# A nanobody against a Bacillales ORF6C domain

Our target is an ORF6C domain-containing protein from Bacillales, possibly just one domain of it: MGVEQETLHLGEQRRIQKAIAGKVYELESNPAVHPELFKKLYREIKSRFEVSTYKEVKREDLQEVIRYIEGWAPRKVS

Our starting binder is this nanobody: DVQLQASGGGSVQAGGSLRLSCVASQNIDDFAFMGWYRQVPGSQRERVALISGGSIIYAGSVEGRFTISRDNAKNSIYLQMNNLKPEDSAVYYCRAGVEDDYWGQGTQVTVSS

Computed backbone of the complex, before any changes:
């Protein structure tokens, strides 16, 4: 059983990483909280796209992942 | 699989200096954050220094005495520790993270009065 679609190339993986980092840095200037924000965003991406690691996101979903990251906000519970 | 190799610990007298090194098995530009933590027996690891997004934060107890730096060409981060005090004695761990957290094996720093 092969993959349904090609998974991300290294450049595409880096694009997701940079989008996540850019979003975390935009949301919070204090680096002390960055590790928790990174964990939260990676976890939510994996849950939303039903993957065990962001690297398993399908290439066809790349733009949707980027849009998800760009619209992400960590406070869902107010 | 990411591996972090910490080194540079040792024994020094109070007022002395040490430089810790941490070499990563991959390009450190790929990490979202990197830092140094320390732990004494019976306590949780505490953050000593953290680099994230071009910003650096230090624990208040080490500010002005310790300096974290990175060398992308060598896939390394460093902790320069000056004016060491007995309370700085601990096992020092490097940490790096992206999707997952990775920890080095630790290096012992012992400061005697």

The site is mostly helical. The target's Pro31 and Pro35, with the rings of Tyr25, His34 and Phe38, offer a largely nonpolar surface to the nanobody's CDR1 and CDR2 loops. Its Gln17, Tyr42, Lys46, Thr53 and Tyr54 meet CDR3. Residues are numbered sequentially along each chain, not by an antibody scheme.

Every structure and outcome here comes from computation rather than measurement. At each step we edit the best design so far, the template, and compare the result with it.

## The nonpolar surface and its neighbors

We begin with Phe33Tyr + Leu50Glu, a pair that is expected to hurt. In CDR1, the new tyrosine rests on the target's Pro35 and Phe38 as phenylalanine did, and the binder's framework Arg47 gains a hydrogen bond to the backbone of target Ala32. In CDR2, however, Leu50 lay against Pro35, and glutamate hardly reaches it. A charge may suit that nonpolar ring poorly, though we cannot separate the edits.

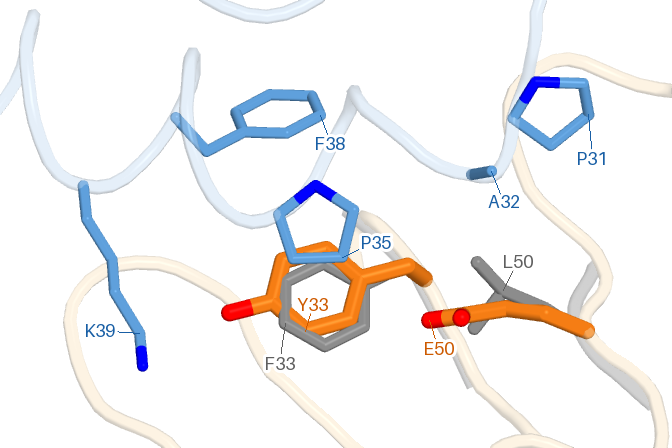
Phe33Tyr + Leu50Glu near the target's Pro35 and Phe38, with old side chains gray, new ones orange and target residues blue. These views use one predicted model apiece and draw its polar contacts as dashes; a bond that most other predictions lack is treated as absent in the text.

Gly53Phe + Val98Pro is predicted to diminish binding sharply. The binder's Gly53 only grazed the target's Tyr25, while Val98 in CDR3 leaned on Gln17 and Tyr42. The variant has no reliable placement on the target, so we have no new contacts to read. Either the added bulk or proline's rigid backbone could be responsible.

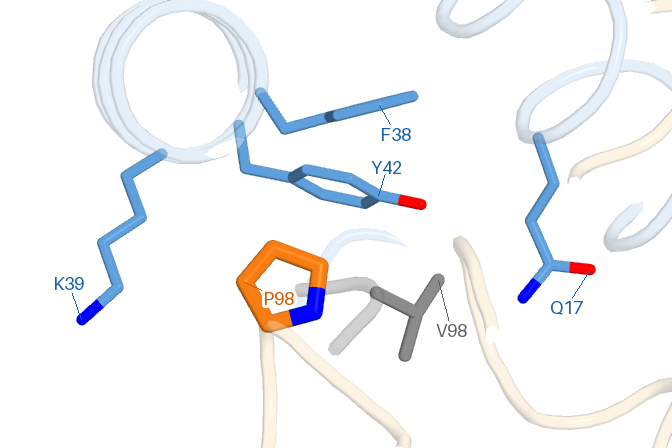
Val98Pro with the target's Gln17, Phe38, Lys39 and Tyr42.

Gly54Arg is expected to make little difference. Neither residue keeps a steady hold on the target, so this CDR2 position probably leaves even a long, charged side chain in solvent. We keep the template.

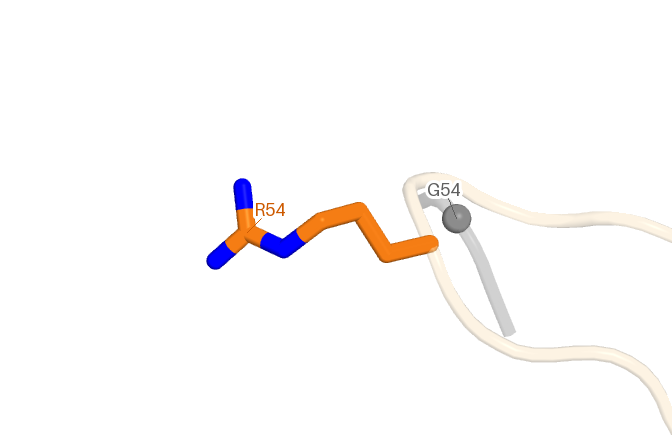
Gly54Arg, with no target residue close enough to draw.

Ser52Asn is strongly disfavored by the calculation. The binder's serine sits against the target's His34 and hydrogen-bonds to it, whereas the asparagine variant finds no dependable pose. An amide can also form hydrogen bonds, but this spot seems to need the short reach of a hydroxyl.

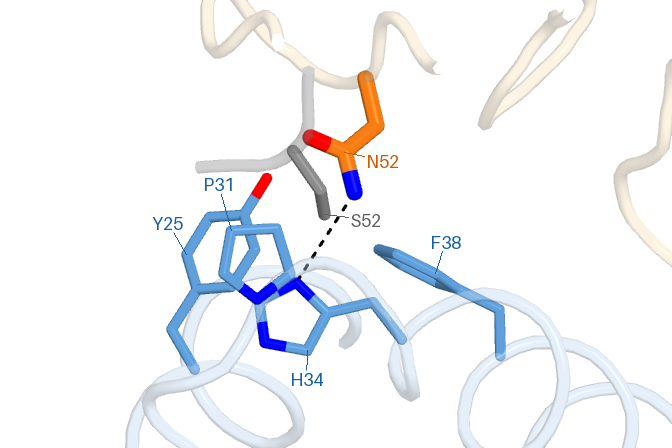
Ser52Asn among the target's Tyr25, Pro31, His34 and Phe38.

For Ser55Ala, predicted binding is about unchanged. Both small side chains touch the target's Pro31, which suggests that this hydroxyl adds little. The template keeps its serine.

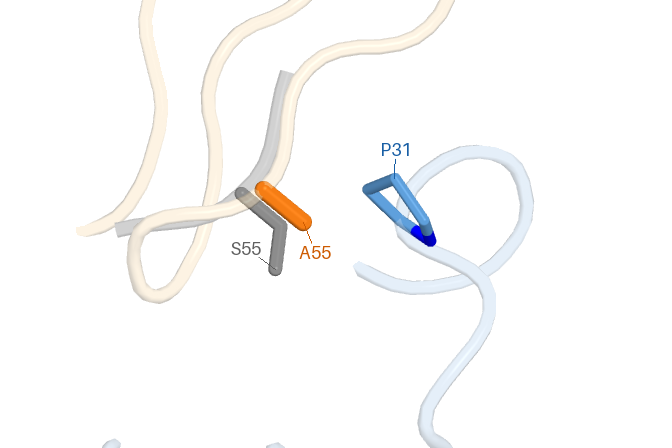
Ser55Ala beside the target's Pro31.

Next comes Asp30Asn + Leu50Lys, which is expected to reduce affinity greatly. The binder's Asp30 formed a salt bridge with the target's Arg14, which neutral asparagine cannot do, and lysine brings a charge to where leucine met Pro35. With no trustworthy pose, either edit could be the cause.

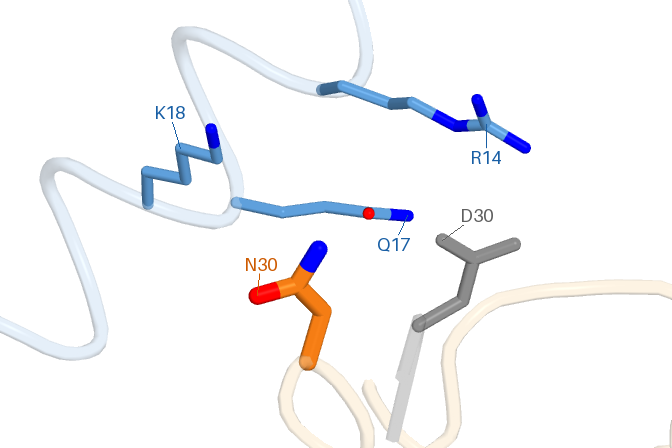
Asp30Asn near the target's Arg14, Gln17 and Lys18.

Gly53Phe on its own is expected to hurt badly, and again the complex cannot be placed with confidence. The turn beside the target's Tyr25 may lack room for a ring, or may need a backbone shape that glycine adopts easily. This edit could account for the earlier result with Val98Pro, leaving that proline's effect unknown.

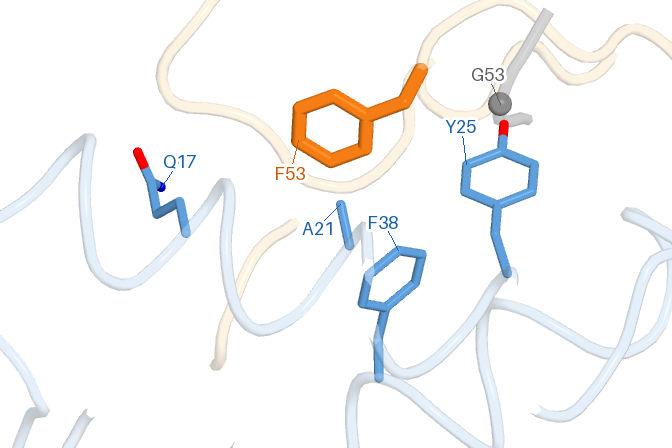
Gly53Phe with the target's Gln17, Ala21, Tyr25 and Phe38.

## CDR3 and the ring at position 33

Glu99Ser is predicted to diminish binding. The binder's glutamate lies against the target's Tyr42, Thr53 and Tyr54, forms a salt bridge with Lys46, and hydrogen-bonds to Thr53 and the Tyr54 backbone. Serine still touches Tyr42 and finds hydrogen bonds to Arg43 and Lys46, but loses the charge pairing and the hold on Thr53 and Tyr54. Length and negative charge both appear useful here.

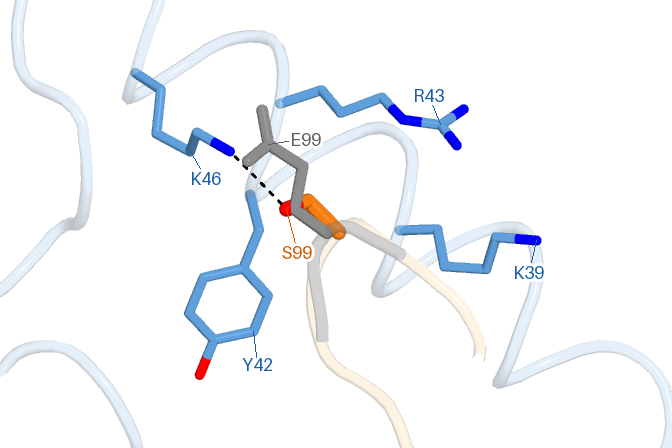
Glu99Ser near the target's Tyr42, Arg43 and Lys46, with the old binder laid onto the new pose.

The calculation heavily disfavors Asp101Pro. The binder's aspartate only brushes the target's Lys39, so direct contact hardly explains why no convincing pose remains. Proline may distort the base of CDR3, or the negative charge may matter near that lysine.

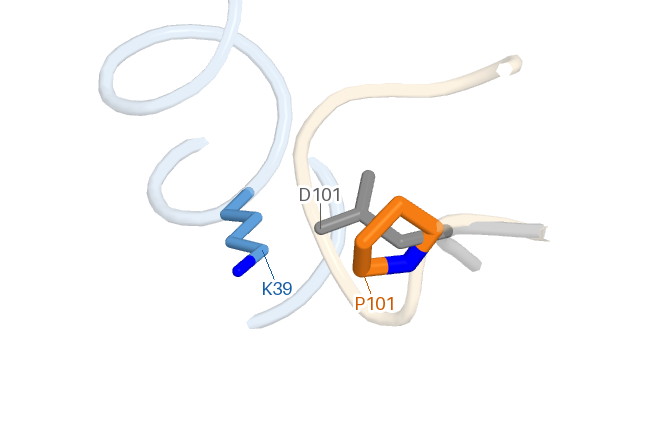
Asp101Pro near the target's Lys39, with the variant laid onto the earlier design's pose.

Phe33Tyr + Arg95Lys is predicted to boost binding, and both edits enter the template. Tyrosine keeps the packing on the target's Pro35 and Phe38, and the binder's Arg47 again bonds to the backbone of target Ala32. Arg95 scarcely touched Pro35, and its replacement sits near the target's Lys39, a like charge. The binder's Val98 also loses contact with Tyr42. These mixed changes do not clearly explain the gain.

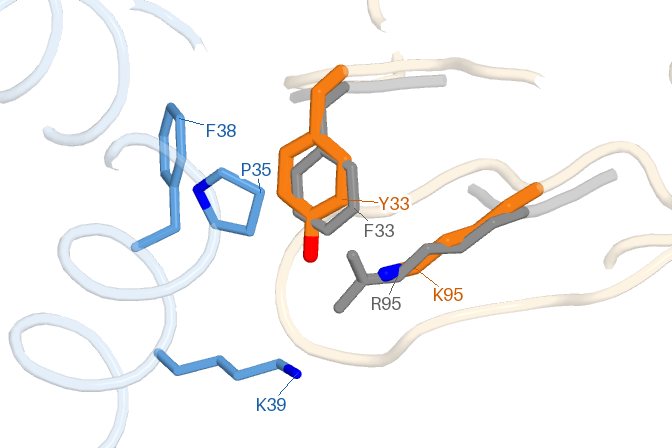
Phe33Tyr + Arg95Lys with the target's Pro35, Phe38 and Lys39.

Reverting one of them, Tyr33Phe, is expected to reduce affinity substantially. Both rings lie on the target's Pro35 and Phe38, so the contacts do not show why. Still, this step isolates the hydroxyl: with Lys95 present, the model clearly prefers tyrosine. That also casts suspicion on Leu50Glu in the first step.

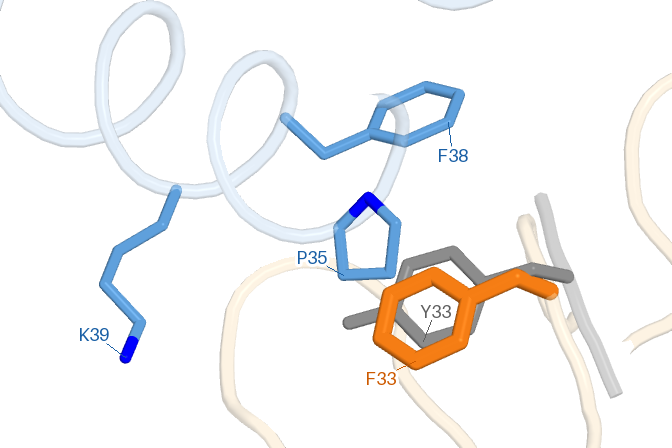
Tyr33Phe beside the target's Pro35, Phe38 and Lys39.

Val98Gly is expected to help, and it joins the template. Valine rested on the target's Gln17, while glycine only skims Phe38 and Tyr42. Yet the binder's Asp30 gains a backbone hydrogen bond to Gln17, and Glu99 now packs against Lys46 as well. Removing a side chain may let these other residues settle closer.

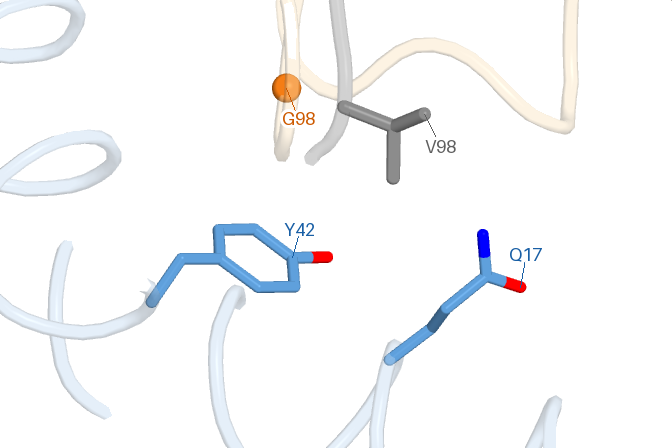
Val98Gly with the target's Gln17 and Tyr42.

## Across the three loops

Leu50Phe is expected neither to help nor to hurt. The ring keeps leucine's contact with the target's Pro35 and extends to Pro31, which the binder's Ser52 now touches too. There seems to be room for a larger nonpolar group but no reward for it, so leucine stays.

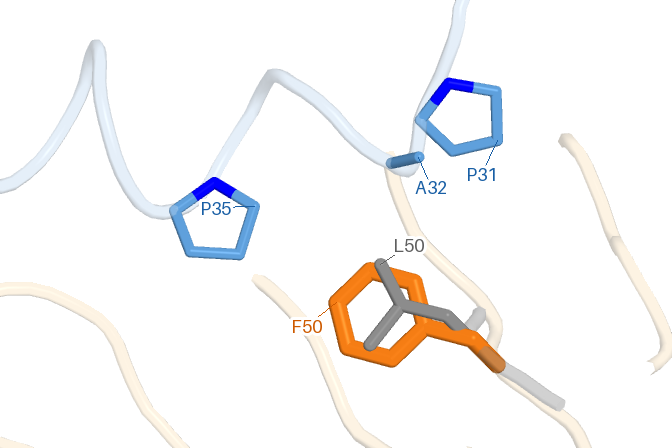
Leu50Phe with the target's Pro31, Ala32 and Pro35.

With Gly53Ser + Glu99Gly, predicted binding falls steeply and no credible pose emerges. In the current template, the binder's Gly53 makes a backbone hydrogen bond to the target's Tyr25, which a side chain might disturb. Glycine at 99 removes the carboxylate that engaged Lys46, Thr53 and Tyr54. We cannot divide the loss between them.

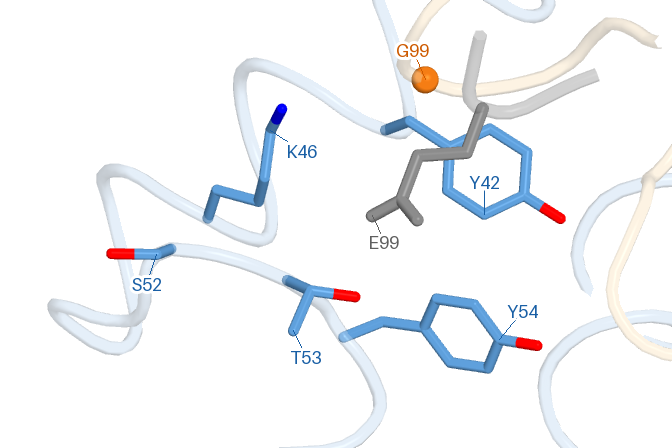
Glu99Gly with the target's Tyr42, Lys46, Thr53 and Tyr54.

Tyr33His + Gly98Val is strongly disfavored by the calculation. Histidine still meets the target's Pro35 and Phe38, though with a smaller, more polar ring. Valine returns to Gln17 and Tyr42, and the binder's Asp30 loses its backbone bond to Gln17. That fits the idea that valine obstructs the bond, but histidine may share the cost.

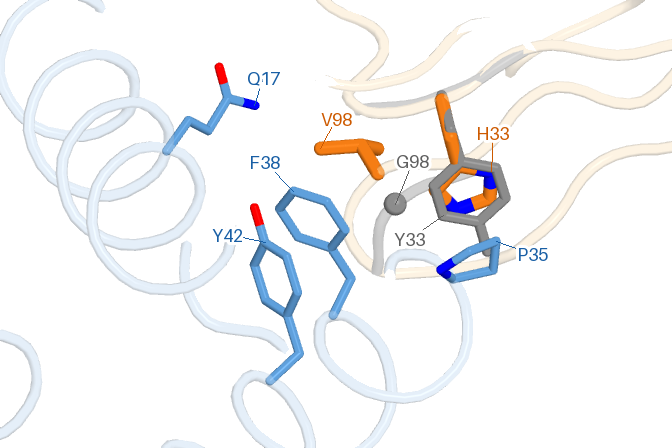
Tyr33His + Gly98Val with the target's Gln17, Pro35, Phe38 and Tyr42.

Leu50Val + Gly53Pro is expected to hurt severely, leaving no reliable complex. Valine has less reach toward the target's Pro35, and proline restricts the backbone that bonded to Tyr25. The edits are entangled, but every replacement of Gly53 we have seen comes with a lost pose.

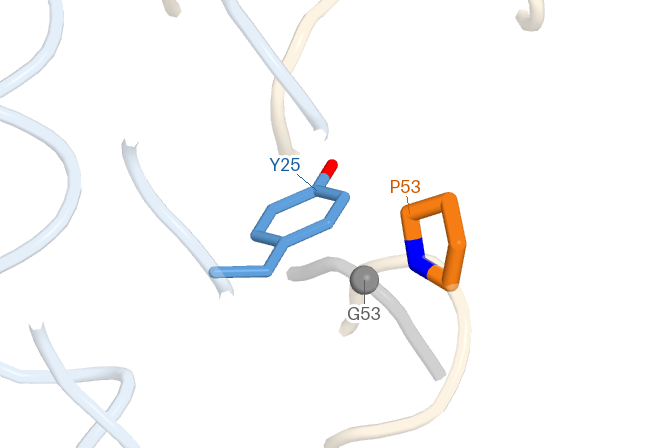
Gly53Pro beside the target's Tyr25, with the variant laid onto the earlier design's pose.

Ile56Tyr + Glu99Tyr is expected to reduce affinity. The binder's position 56 stays at the fringe of the target's Pro31. Tyr99 lies against Tyr42 and Tyr54 and keeps a hydrogen bond to Thr53, but gives up the Lys46 salt bridge and the bond to the Tyr54 backbone. The binder's Asp30 and Gly53 also lose their backbone hydrogen bonds. As with serine, a neutral residue seems an incomplete substitute for Glu99, although this step does not isolate it.

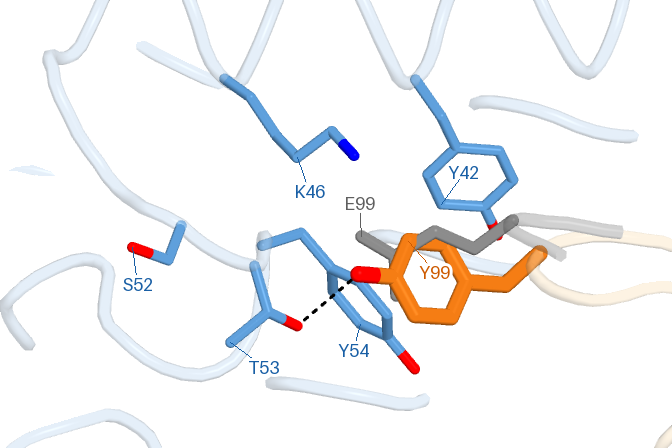
Glu99Tyr with the target's Tyr42, Lys46, Thr53 and Tyr54.

A large drop in binding is predicted for Tyr33Val + Ile57Val. Valine at 57 preserves isoleucine's contacts with the target's Pro31 and Ala32. Valine at 33 reaches Phe38 but no longer Pro35, so the missing ring is the likelier cause.

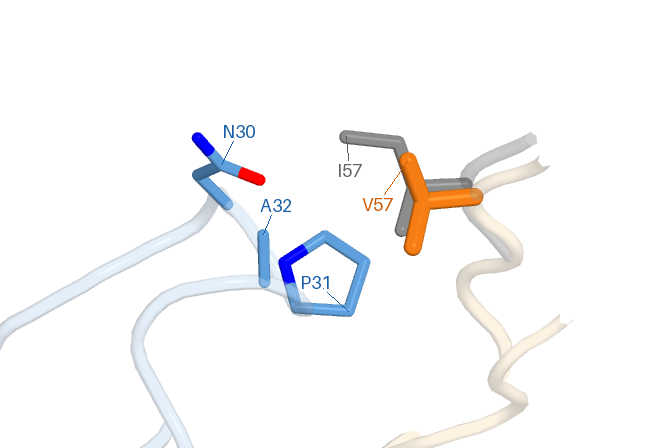
Ile57Val beside the target's Asn30, Pro31 and Ala32.

Ser52Arg + Ile57Pro is expected to hurt a great deal. The binder shifts: arginine lies on the target's Tyr25 instead of bonding to His34, and proline gives up isoleucine's hold on Pro31 and Ala32. The binder's Arg47 picks up Pro31, but Ser55 leaves it and Gly53 loses its bond to Tyr25. Together, a long side chain and a stiffened backbone appear to unseat CDR2.

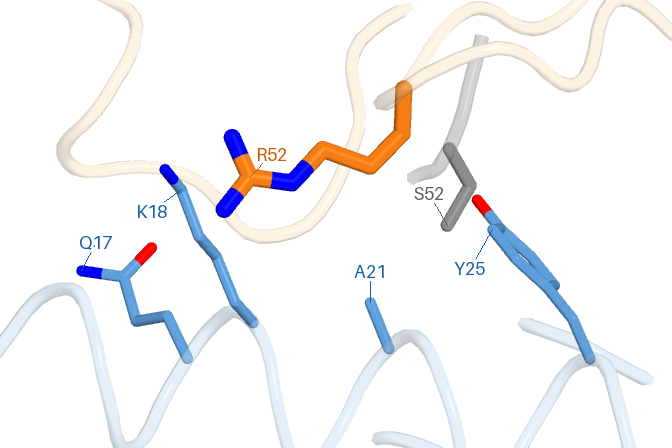
Ser52Arg with the target's Gln17, Lys18, Ala21 and Tyr25, with the old binder laid onto the new pose.

## What the target asks of a binder

The best design carries Phe33Tyr + Arg95Lys + Val98Gly. It is predicted to bind far better than the starting nanobody, and its modelled interface is confident.

Here is its sequence: DVQLQASGGGSVQAGGSLRLSCVASQNIDDFAYMGWYRQVPGSQRERVALISGGSIIYAGSVEGRFTISRDNAKNSIYLQMNNLKPEDSAVYYCKAGGEDDYWGQGTQVTVSS

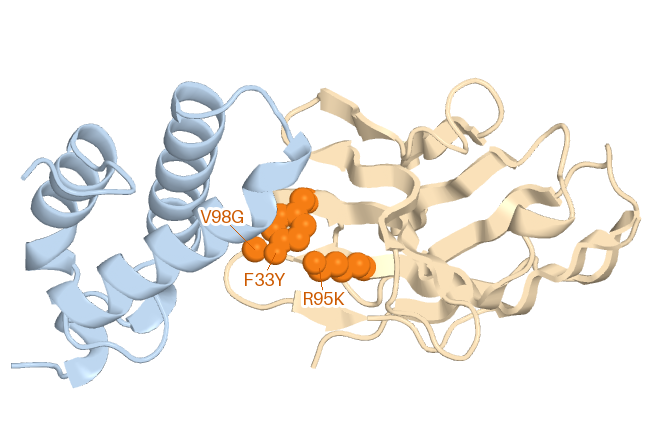
The whole final complex, with the target pale blue, the binder pale orange and the side chains that differ from the start as orange spheres.

The predictions favor tyrosine at binder position 33, spanning the target's Pro35 and Phe38, and glutamate at 99, long and charged enough to engage Lys46, Thr53 and Tyr54 together. Lys95 accompanies the tyrosine, with no benefit of its own established.

They also favor staying small in close quarters: serine at 52 for the target's His34, glycine at 53 beside Tyr25, and glycine at 98, which seems to let the backbone of binder Asp30 reach Gln17. The binder's Ala32 backs this up with a backbone bond to Tyr25 and packing on Phe38. Around the target's two prolines, the model suggests nonpolar side chains, leucine or phenylalanine at 50 and isoleucine at 57. Position 54 tolerates arginine and 55 tolerates alanine, with no predicted gain.

On these predictions, we would avoid enlarging binder positions 52 and 53, losing the tyrosine at 33 or the charge at 99, and placing proline at 101. Charges at 50 and prolines elsewhere in CDR2 and CDR3 also look risky, though we have seen them only alongside other edits.